Interviewer: What is the target?

Designer: A RidA family protein from Listeria booriae. The binder is a nanobody. All structures and binding outcomes here are computed, not measured.

Interviewer: The target sequence is: MKKSRNPKNIHPPLANYVHQIEINNPMKVLILSGQIGMNQEQVIPNDSVEQWEIALANIKANIEAANLEVADITKMTFYVVEPIESSIRGSILDNFFAGHKPCMTYLQIKALANPALKVEIDVEIYK

The starting nanobody is: DVQLQASGGGSVQAGGSLRLSCVASQNLDPNIILGWYRQVPGSQRERVALISDDYTASAGSVEGRFTISRDNAKNSIYLQMNNLKPEDSAVYYCRAIKPENYWGQGTQVTVSS

Co-folded model of the target and the binder:
Amino acid sequence: MKKSRNPKNIHPPLANYVHQIEINNPMKVLILSGQIGMNQEQVIPNDSVEQWEIALANIKANIEAANLEVADITKMTFYVVEPIESSIRGSILDNFFAGHKPCMTYLQIKALANPALKVEIDVEIYK
Amino acid sequence: DVQLQASGGGSVQAGGSLRLSCVASQNLDPNIILGWYRQVPGSQRERVALISDDYTASAGSVEGRFTISRDNAKNSIYLQMNNLKPEDSAVYYCRAIKPENYWGQGTQVTVSS
């Protein structure tokens, strides 16, 4: 059982996420390695928005391979070297989640393992 | 797939203006992010300007000189380029920000000194 909450005695969420998701006896757990903006030909485009596009597509492909869907995502963590504008980021994520609101953590960091990478995304699913 | 076709490029002297057009092959969701990118041969494409609904963002190198706009009734976006510089010379592409990686043909902009 999954139950989302935004306790009223703390600040409201600052974006389209929830403060918490309570999970009781999950039937399935899926953990992804960090997903990056690299395509099947191992190309990393220079543009941050393109890397976000590829990373999210790679996430979706991983999830579908496990017979799950984007609406099953419980927690997403973003490690970002080169931020994109928040309105653009919001639009990208709204399109990807299509109304689903997972827990989220967003961090600006100094570097990723490959210096060409501008974003890496962790995903956890408890269903 | 949505196909996007850029047009309106050409040759202009530094300080001049051009207006690029991009037409989509089908109706676009008003919430979809659209944009202009440019590429100099031998380099990766770089983002020039993006638009989502009435929100816009431009690269720092073109800030104040280029304006992106959108006409949903015509399934089109436009790039008004003012005060052009030689470093703006490139092939310009338009695209929708979607999982599919389709770039269509671009339009050449050449700015002479």
């Amino acid at each position: 059982m999954k139950k989302s909450r935004n306790p009223k005695n703390i600040h409201p969420p600052l974006a389209n996420y929830v403060h918490q998701i309570e999970i009781n006896n999950p039937m399935k757990v899926l953990i992804l390695s960090g997903q990056i903006g690299m395509n099947q030909e191992q190309v990393i485009p220079n543009d941050s928005v393109e890397q976000w596009e590829i990373a999210l597509a790679n996430i979706k492909a991983n999830i579908e391979a496990a017979n799950l869907e984007v609406a099953d995502i419980t927690k997403m963590t973003f490690y970002v070297v080169e931020p994109i504008e928040s309105s653009i980021r919001g639009s990208i994520l709204d399109n990807f989640f299509a109304g689903h609101k997972p827990c989220m953590t967003y961090l600006q960091i100094k570097a990723l393992a490959n210096p060409a990478l501008k974003v890496e995304i962790d995903v956890e699913i408890y269903k | 797939d949505v196909q996007l076709q850029a047009s309106g490029g050409g040759s202009v002297q530094a300080g001049g203006s051009l207006r690029l057009s991009c037409v989509a092959s089908q109706n676009l969701d008003p919430n979809i992010i659209l944009g202009w990118y440019r590429q100099v041969p031998g380099s990766q494409r770089e983002r020039v300007a993006l638009i989502s609904d009435d929100y816009t963002a431009s690269a720092g190198s073109v800030e104040g000189r280029f304006t992106i706009s959108r006409d949903n009734a015509k399934n089109s976006i436009y790039l008004q380029m003012n005060n052009l510089k030689p470093e703006d010379s490139a092939v310009y592409y338009c695209r929708a920000i979607k999982p599919e990686n389709y770039w269509g043909q671009g339009t050449q902009v050449t700015v002479s000194s």

Where does it sit?

Designer: On two helical stretches and neighbouring loops. Numbering each chain sequentially, binder I33 and L50 cover a greasy patch formed by target V49, I88 and I92. Binder R47 forms a salt bridge with target D47, and binder R95 with target E50 and E53.

Interviewer: Take N31T and A57D. In CDR1, N31 grazes target N95; in CDR2, A57 rests on target E85. Do they strengthen the hold?

Designer: No, predicted binding stays roughly level, so we keep the start. T31 has no steady contact, and D57 still lies against E85. That like charges are tolerated suggests an exposed position.

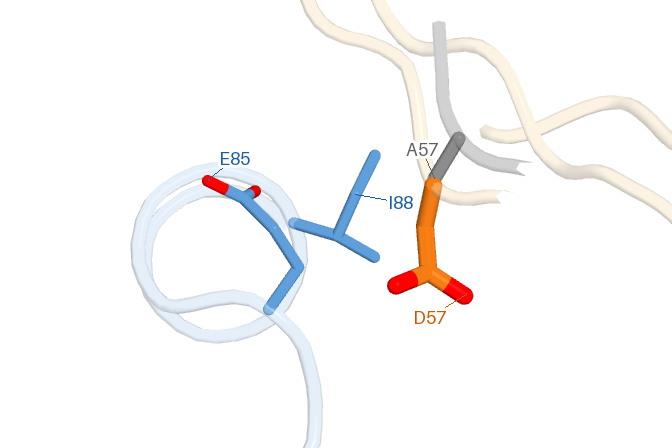
A57D near target E85 and I88, with the old side chain gray, the new one orange and target residues blue. The close-ups each come from a single predicted structure, whose polar contacts are dashed; a bond that most other predictions lack is treated as absent in the text.

Interviewer: S52 hydrogen-bonds to target S91, and CDR3's R95 has its salt bridges. Do S52T and R95D make a weaker binder?

Designer: Yes, it is predicted to be weaker, with no reliable pose. Aspartate facing target E50 and E53 probably turns attraction into repulsion, though threonine's extra methyl could also matter.

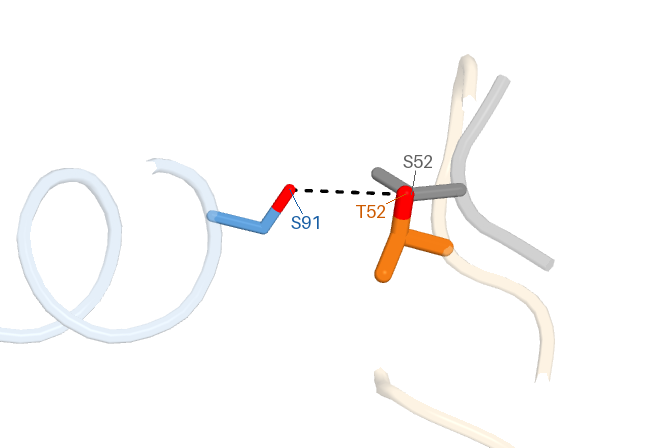
S52T beside target S91.

Interviewer: Y55 lies against target S87 and I88, while K98 has no stable partner. Do Y55E and K98S improve recognition?

Designer: Yes, predicted recognition improves, and this becomes the working design. E55 keeps only the S87 contact. S98 hydrogen-bonds to target N95 through side chain and backbone, and binder N31's backbone joins in. A short polar residue may let CDR3 settle closer, although the substitutions aren't separated.

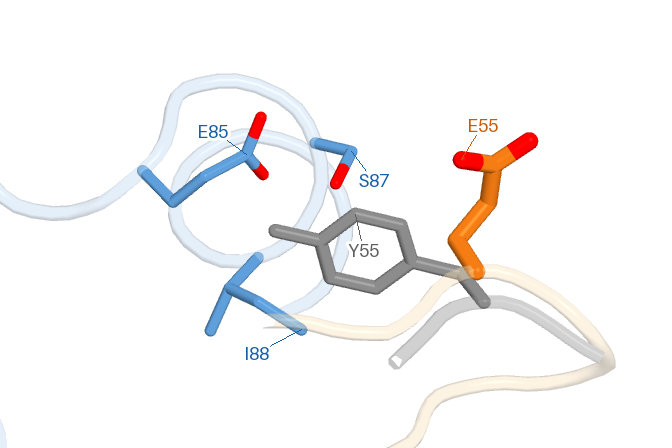
Y55E with target E85, S87 and I88.

Interviewer: Do N31E, S52I and A57K tighten the grip? The old residues bond to target N95, bond to S91 and touch E85, respectively.

Designer: No, modelled binding is far weaker, and no convincing pose emerges. Isoleucine cannot make serine's side-chain hydrogen bond, which is one possible cause among the three changes.

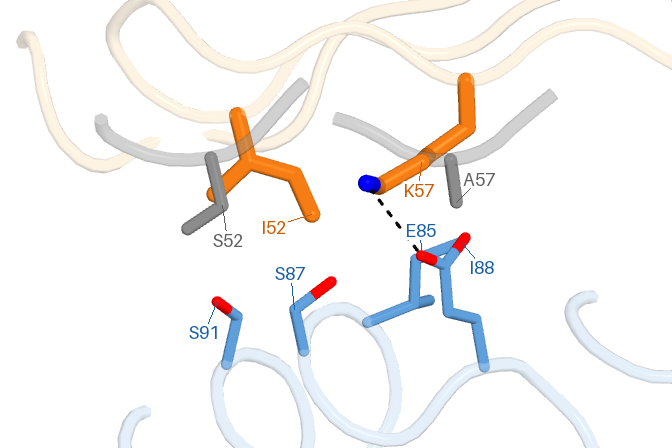
S52I and A57K with target E85, S87, I88 and S91.

Interviewer: Do S52N and T56R weaken binding? S52 has that S91 bond, and T56 has no lasting contact.

Designer: No, the prediction is stronger, and both carry forward. N52 keeps the bond and also touches target I88, while R56 lies against target S87. The longer side chains seem to reach more of this helix, offsetting lost contacts that include binder A57's with E85.

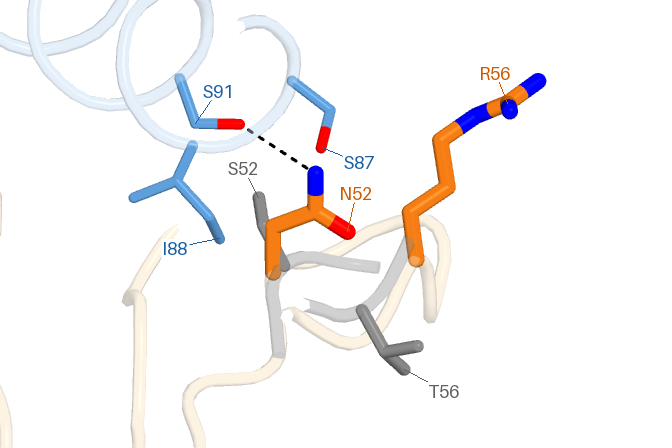
S52N and T56R with target S87, I88 and S91.

Interviewer: Now I33S, N52Y and P99H. I33 covers target S91 and I92, N52 meets I88 and S91, and P99 touches N95. Is recognition better?

Designer: No, it is predicted to be much worse, without a dependable pose. Serine would strip away hydrophobic cover and tyrosine may crowd the helix, but the causes can't be separated.

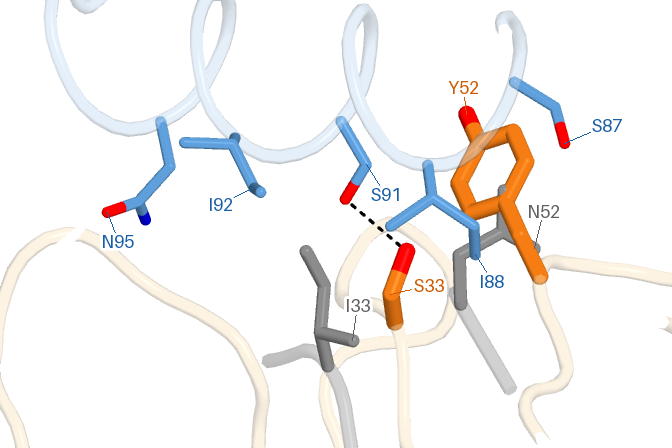
I33S and N52Y with target S87, I88, S91, I92 and N95.

Interviewer: What about I33L, D53K and P99I? I33 and P99 sit as before, and D53 brushes target S91. Is the hold stronger?

Designer: Yes, computed binding strengthens, giving a new working design. L33 covers target I88, S91 and I92, while K53 has no steady partner. I99 settles against target L56, A57, K60 and F96. Reaching that largely hydrophobic patch plausibly helps. CDR3 also rearranges its contacts: I97 meets target I92, S98's backbone switches to target E53, and R95 lets go of E50.

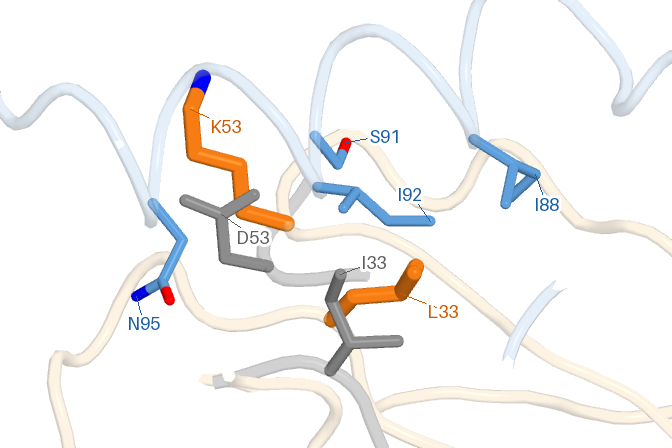
I33L and D53K with target I88, S91, I92 and N95.

Interviewer: Consider L33Y, N52L, I97W and S98H. L33, N52 and S98 hold the contacts you describe, and I97 sits on target V49, E53 and I92. Is this variant weaker?

Designer: Yes, far weaker in the prediction, with no trustworthy pose. Large rings at 33 and 97 may overfill the space around target I92, and leucine cannot keep the S91 hydrogen bond.

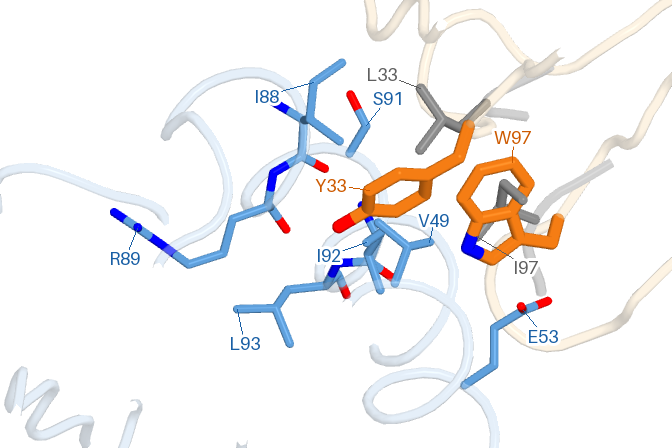
L33Y and I97W, laid onto the earlier design's pose, near target V49, E53, I88, S91 and I92.

Interviewer: Do L33V, A57V, I99T and N101G improve recognition? L33 and I99 occupy their hydrophobic patches, A57 is now free, and N101 skims target E53.

Designer: Yes, modelled recognition improves, and all four enter the working design. V33 keeps target I88 and S91, and T99 keeps isoleucine's partners. V57 and G101 make only glancing contacts. Binder N31 now rests on target D94 and N95, and N52 gains a bond to S87's backbone. Smaller side chains may allow closer seating.

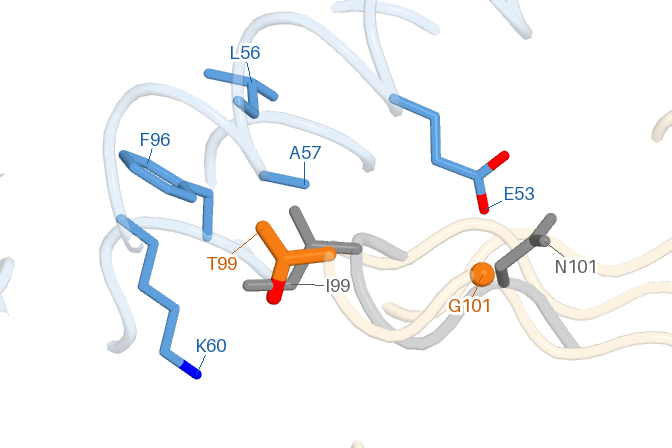
I99T and N101G with target E53, L56, A57, K60 and F96.

Interviewer: Take I51K, A59G, R95K and I97M. I51 grazes target I88 and A59 grazes E85; R95 pairs with E53, and I97 covers V49, E53 and I92. Do they strengthen binding?

Designer: No, expected binding gets weaker. K95 keeps the salt bridge, but M97 misses I92, K51 and G59 have no steady contacts, and CDR1 loses contacts with target D94 and N95. Keeping the charge is apparently not enough when nearby packing loosens.

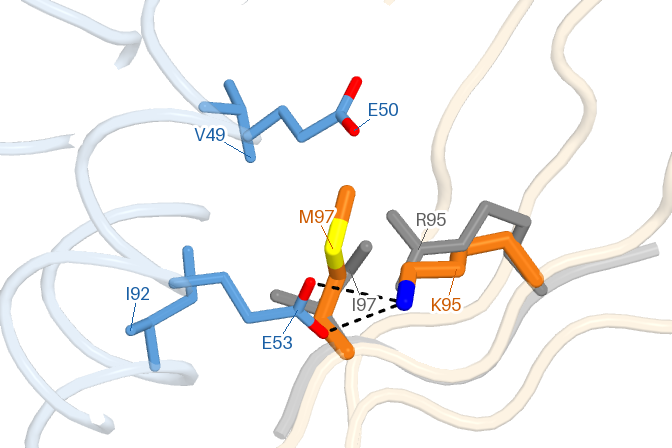
I97M and R95K with target V49, E50, E53 and I92.

Interviewer: And L50I, I97V, S98N and E100Y? L50 touches target V49, I97 and S98 are as before, and E100 forms a salt bridge with target K60. Is the binder weaker?

Designer: Yes, predicted binding drops sharply. Yet I50 adds target I88, V97 keeps its partners, N98 adds a bond to N95, and Y100 reaches N39, E50 and I54. Losing the K60 bridge and binder V33's contact with I88 may contribute, but the contacts don't explain so large a fall.

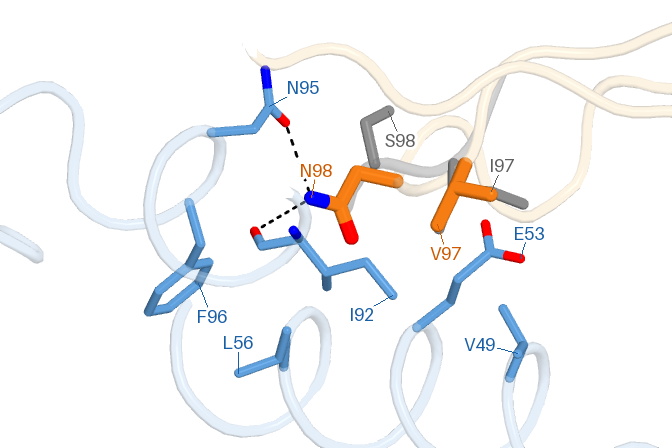
I97V and S98N with target V49, E53, L56, I92, N95 and F96.

Interviewer: Does pairing L50I with N52K improve recognition? L50 rests on target V49; N52 bonds to S87 and S91 and touches I88.

Designer: No, computed recognition is far worse, and no pose is convincing. The previous variant kept a pose with I50, so the long, charged lysine is the likelier disruption, though I50 may carry its own cost.

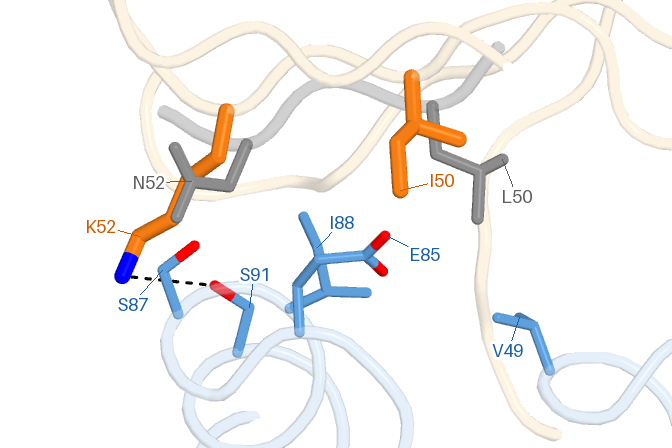
N52K and L50I with target V49, E85, S87, I88 and S91.

Interviewer: Suppose V33F, I51Y, V57Y and G101N. V33 covers target I88 and S91, I51 and V57 skim I88, with V57 also near E85, and G101 skims E53. A firmer hold?

Designer: No, the modelled hold is much weaker, and the pose shifts. F33 meets target E53, S91 and I92, Y57 touches I88, Y51 has no steady partner, and N101 drifts toward N39. Binder N52 loses its S87 bond. The added bulk probably pushes the nanobody out of place.

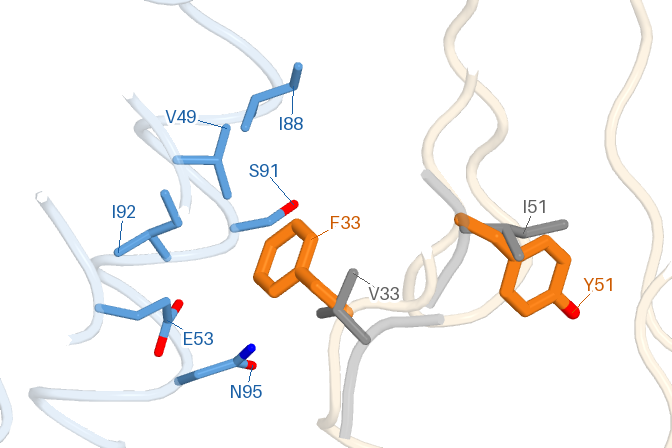
V33F and I51Y, with the old binder laid onto the new pose, near target V49, E53, I88, S91, I92 and N95.

Interviewer: Do I32T, R56S and E100P weaken it? I32 brushes target N95, R56 lies on S87, and E100 pairs with K60.

Designer: Yes, the prediction is weaker. T32 gains a hydrogen bond to N95, but S56 and P100 make no steady contact, and binder T99 also loses K60. Those losses presumably outweigh the gain.

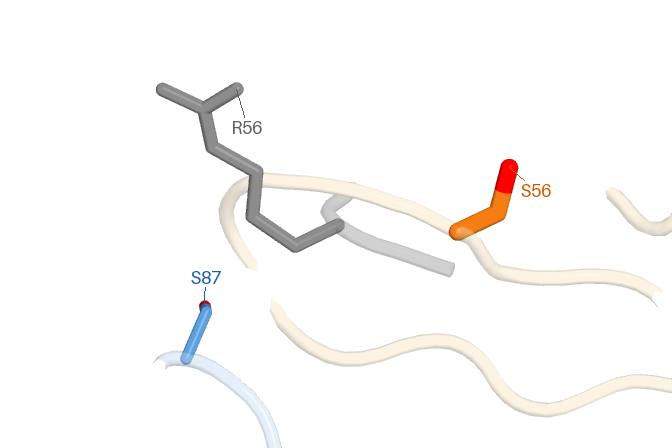
R56S beside target S87.

Interviewer: With I32L, T99I and G101D, is recognition improved? I32 and G101 make their light contacts, and T99 covers target L56, A57, K60 and F96.

Designer: No, predicted recognition worsens. L32 rests on target N95 and I99 keeps the same patch, but D101 has no stable contact, and binder N31's packing and E100's salt bridge disappear. Isoleucine at 99 belonged to an earlier improvement, so I suspect aspartate near acidic target E53, though nothing isolates it.

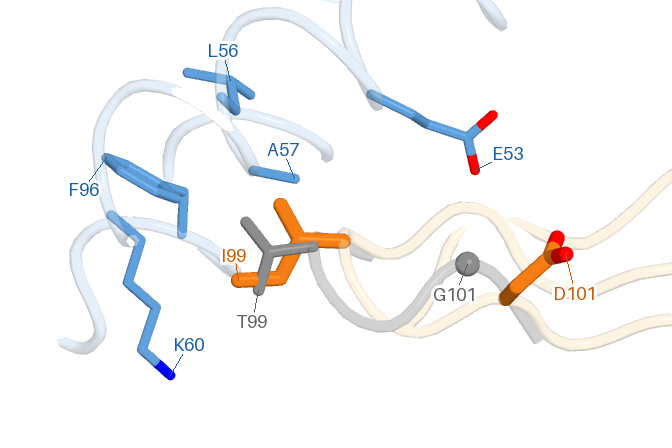
T99I and G101D with target E53, L56, A57, K60 and F96.

Interviewer: Do N52E and R95S strengthen the hold? They replace the bonds to target S87 and S91 and the bridge to E53.

Designer: No, predicted binding is far weaker, with no reliable pose. Serine gives up the charge pairing, and glutamate cannot donate hydrogen bonds as asparagine does. Either could be responsible.

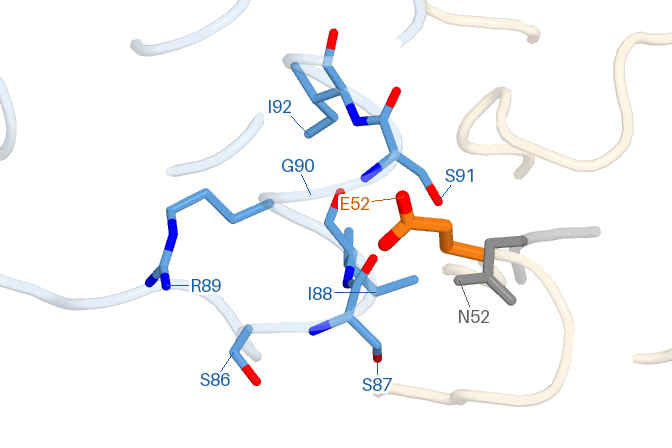
N52E, laid onto the earlier design's pose, near target S87, I88, S91 and I92.

Interviewer: Which design is best overall?

Designer: The working design, with L33V, A57V, I99T and N101G added to the earlier improvements. Its modelled interface is confident, and its predicted binding is far better than the start's.

Its sequence is: DVQLQASGGGSVQAGGSLRLSCVASQNLDPNIVLGWYRQVPGSQRERVALINKDERVSAGSVEGRFTISRDNAKNSIYLQMNNLKPEDSAVYYCRAISTEGYWGQGTQVTVSS

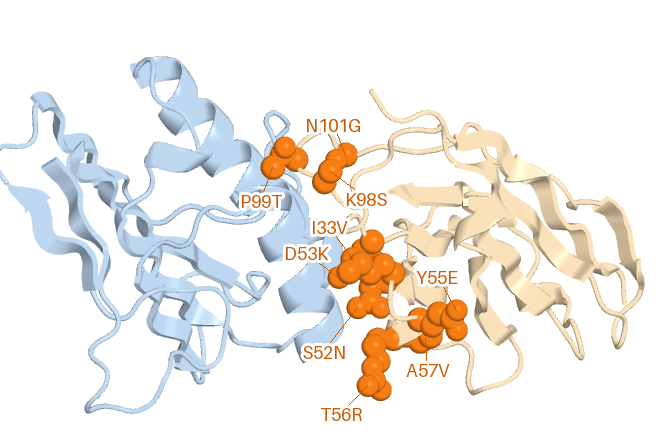
The final complex, with the target pale blue, the binder pale orange and side chains that differ from the start as orange spheres.

Interviewer: What does this target want from a binder?

Designer: The predictions favor aliphatic side chains at binder 33, 50 and 97, here valine, leucine and isoleucine, over target V49, I88 and I92. They favor asparagine at 52, bonding to target S87 and S91, with R56 alongside. In CDR3, they favor a small polar 98, and threonine or isoleucine at 99 against target L56 and F96.

Charges should complement the target: binder R95 with target E53, E100 with K60, and R47 with D47. The framework contacts of R47 and Y37 are never substituted, so their importance is untested.

Avoid aromatic rings at 33 and 97, bulky, hydrophobic or charged residues at 52, and losing the positive charge at 95. Because substitutions always come in groups, these preferences are inferences from the predictions.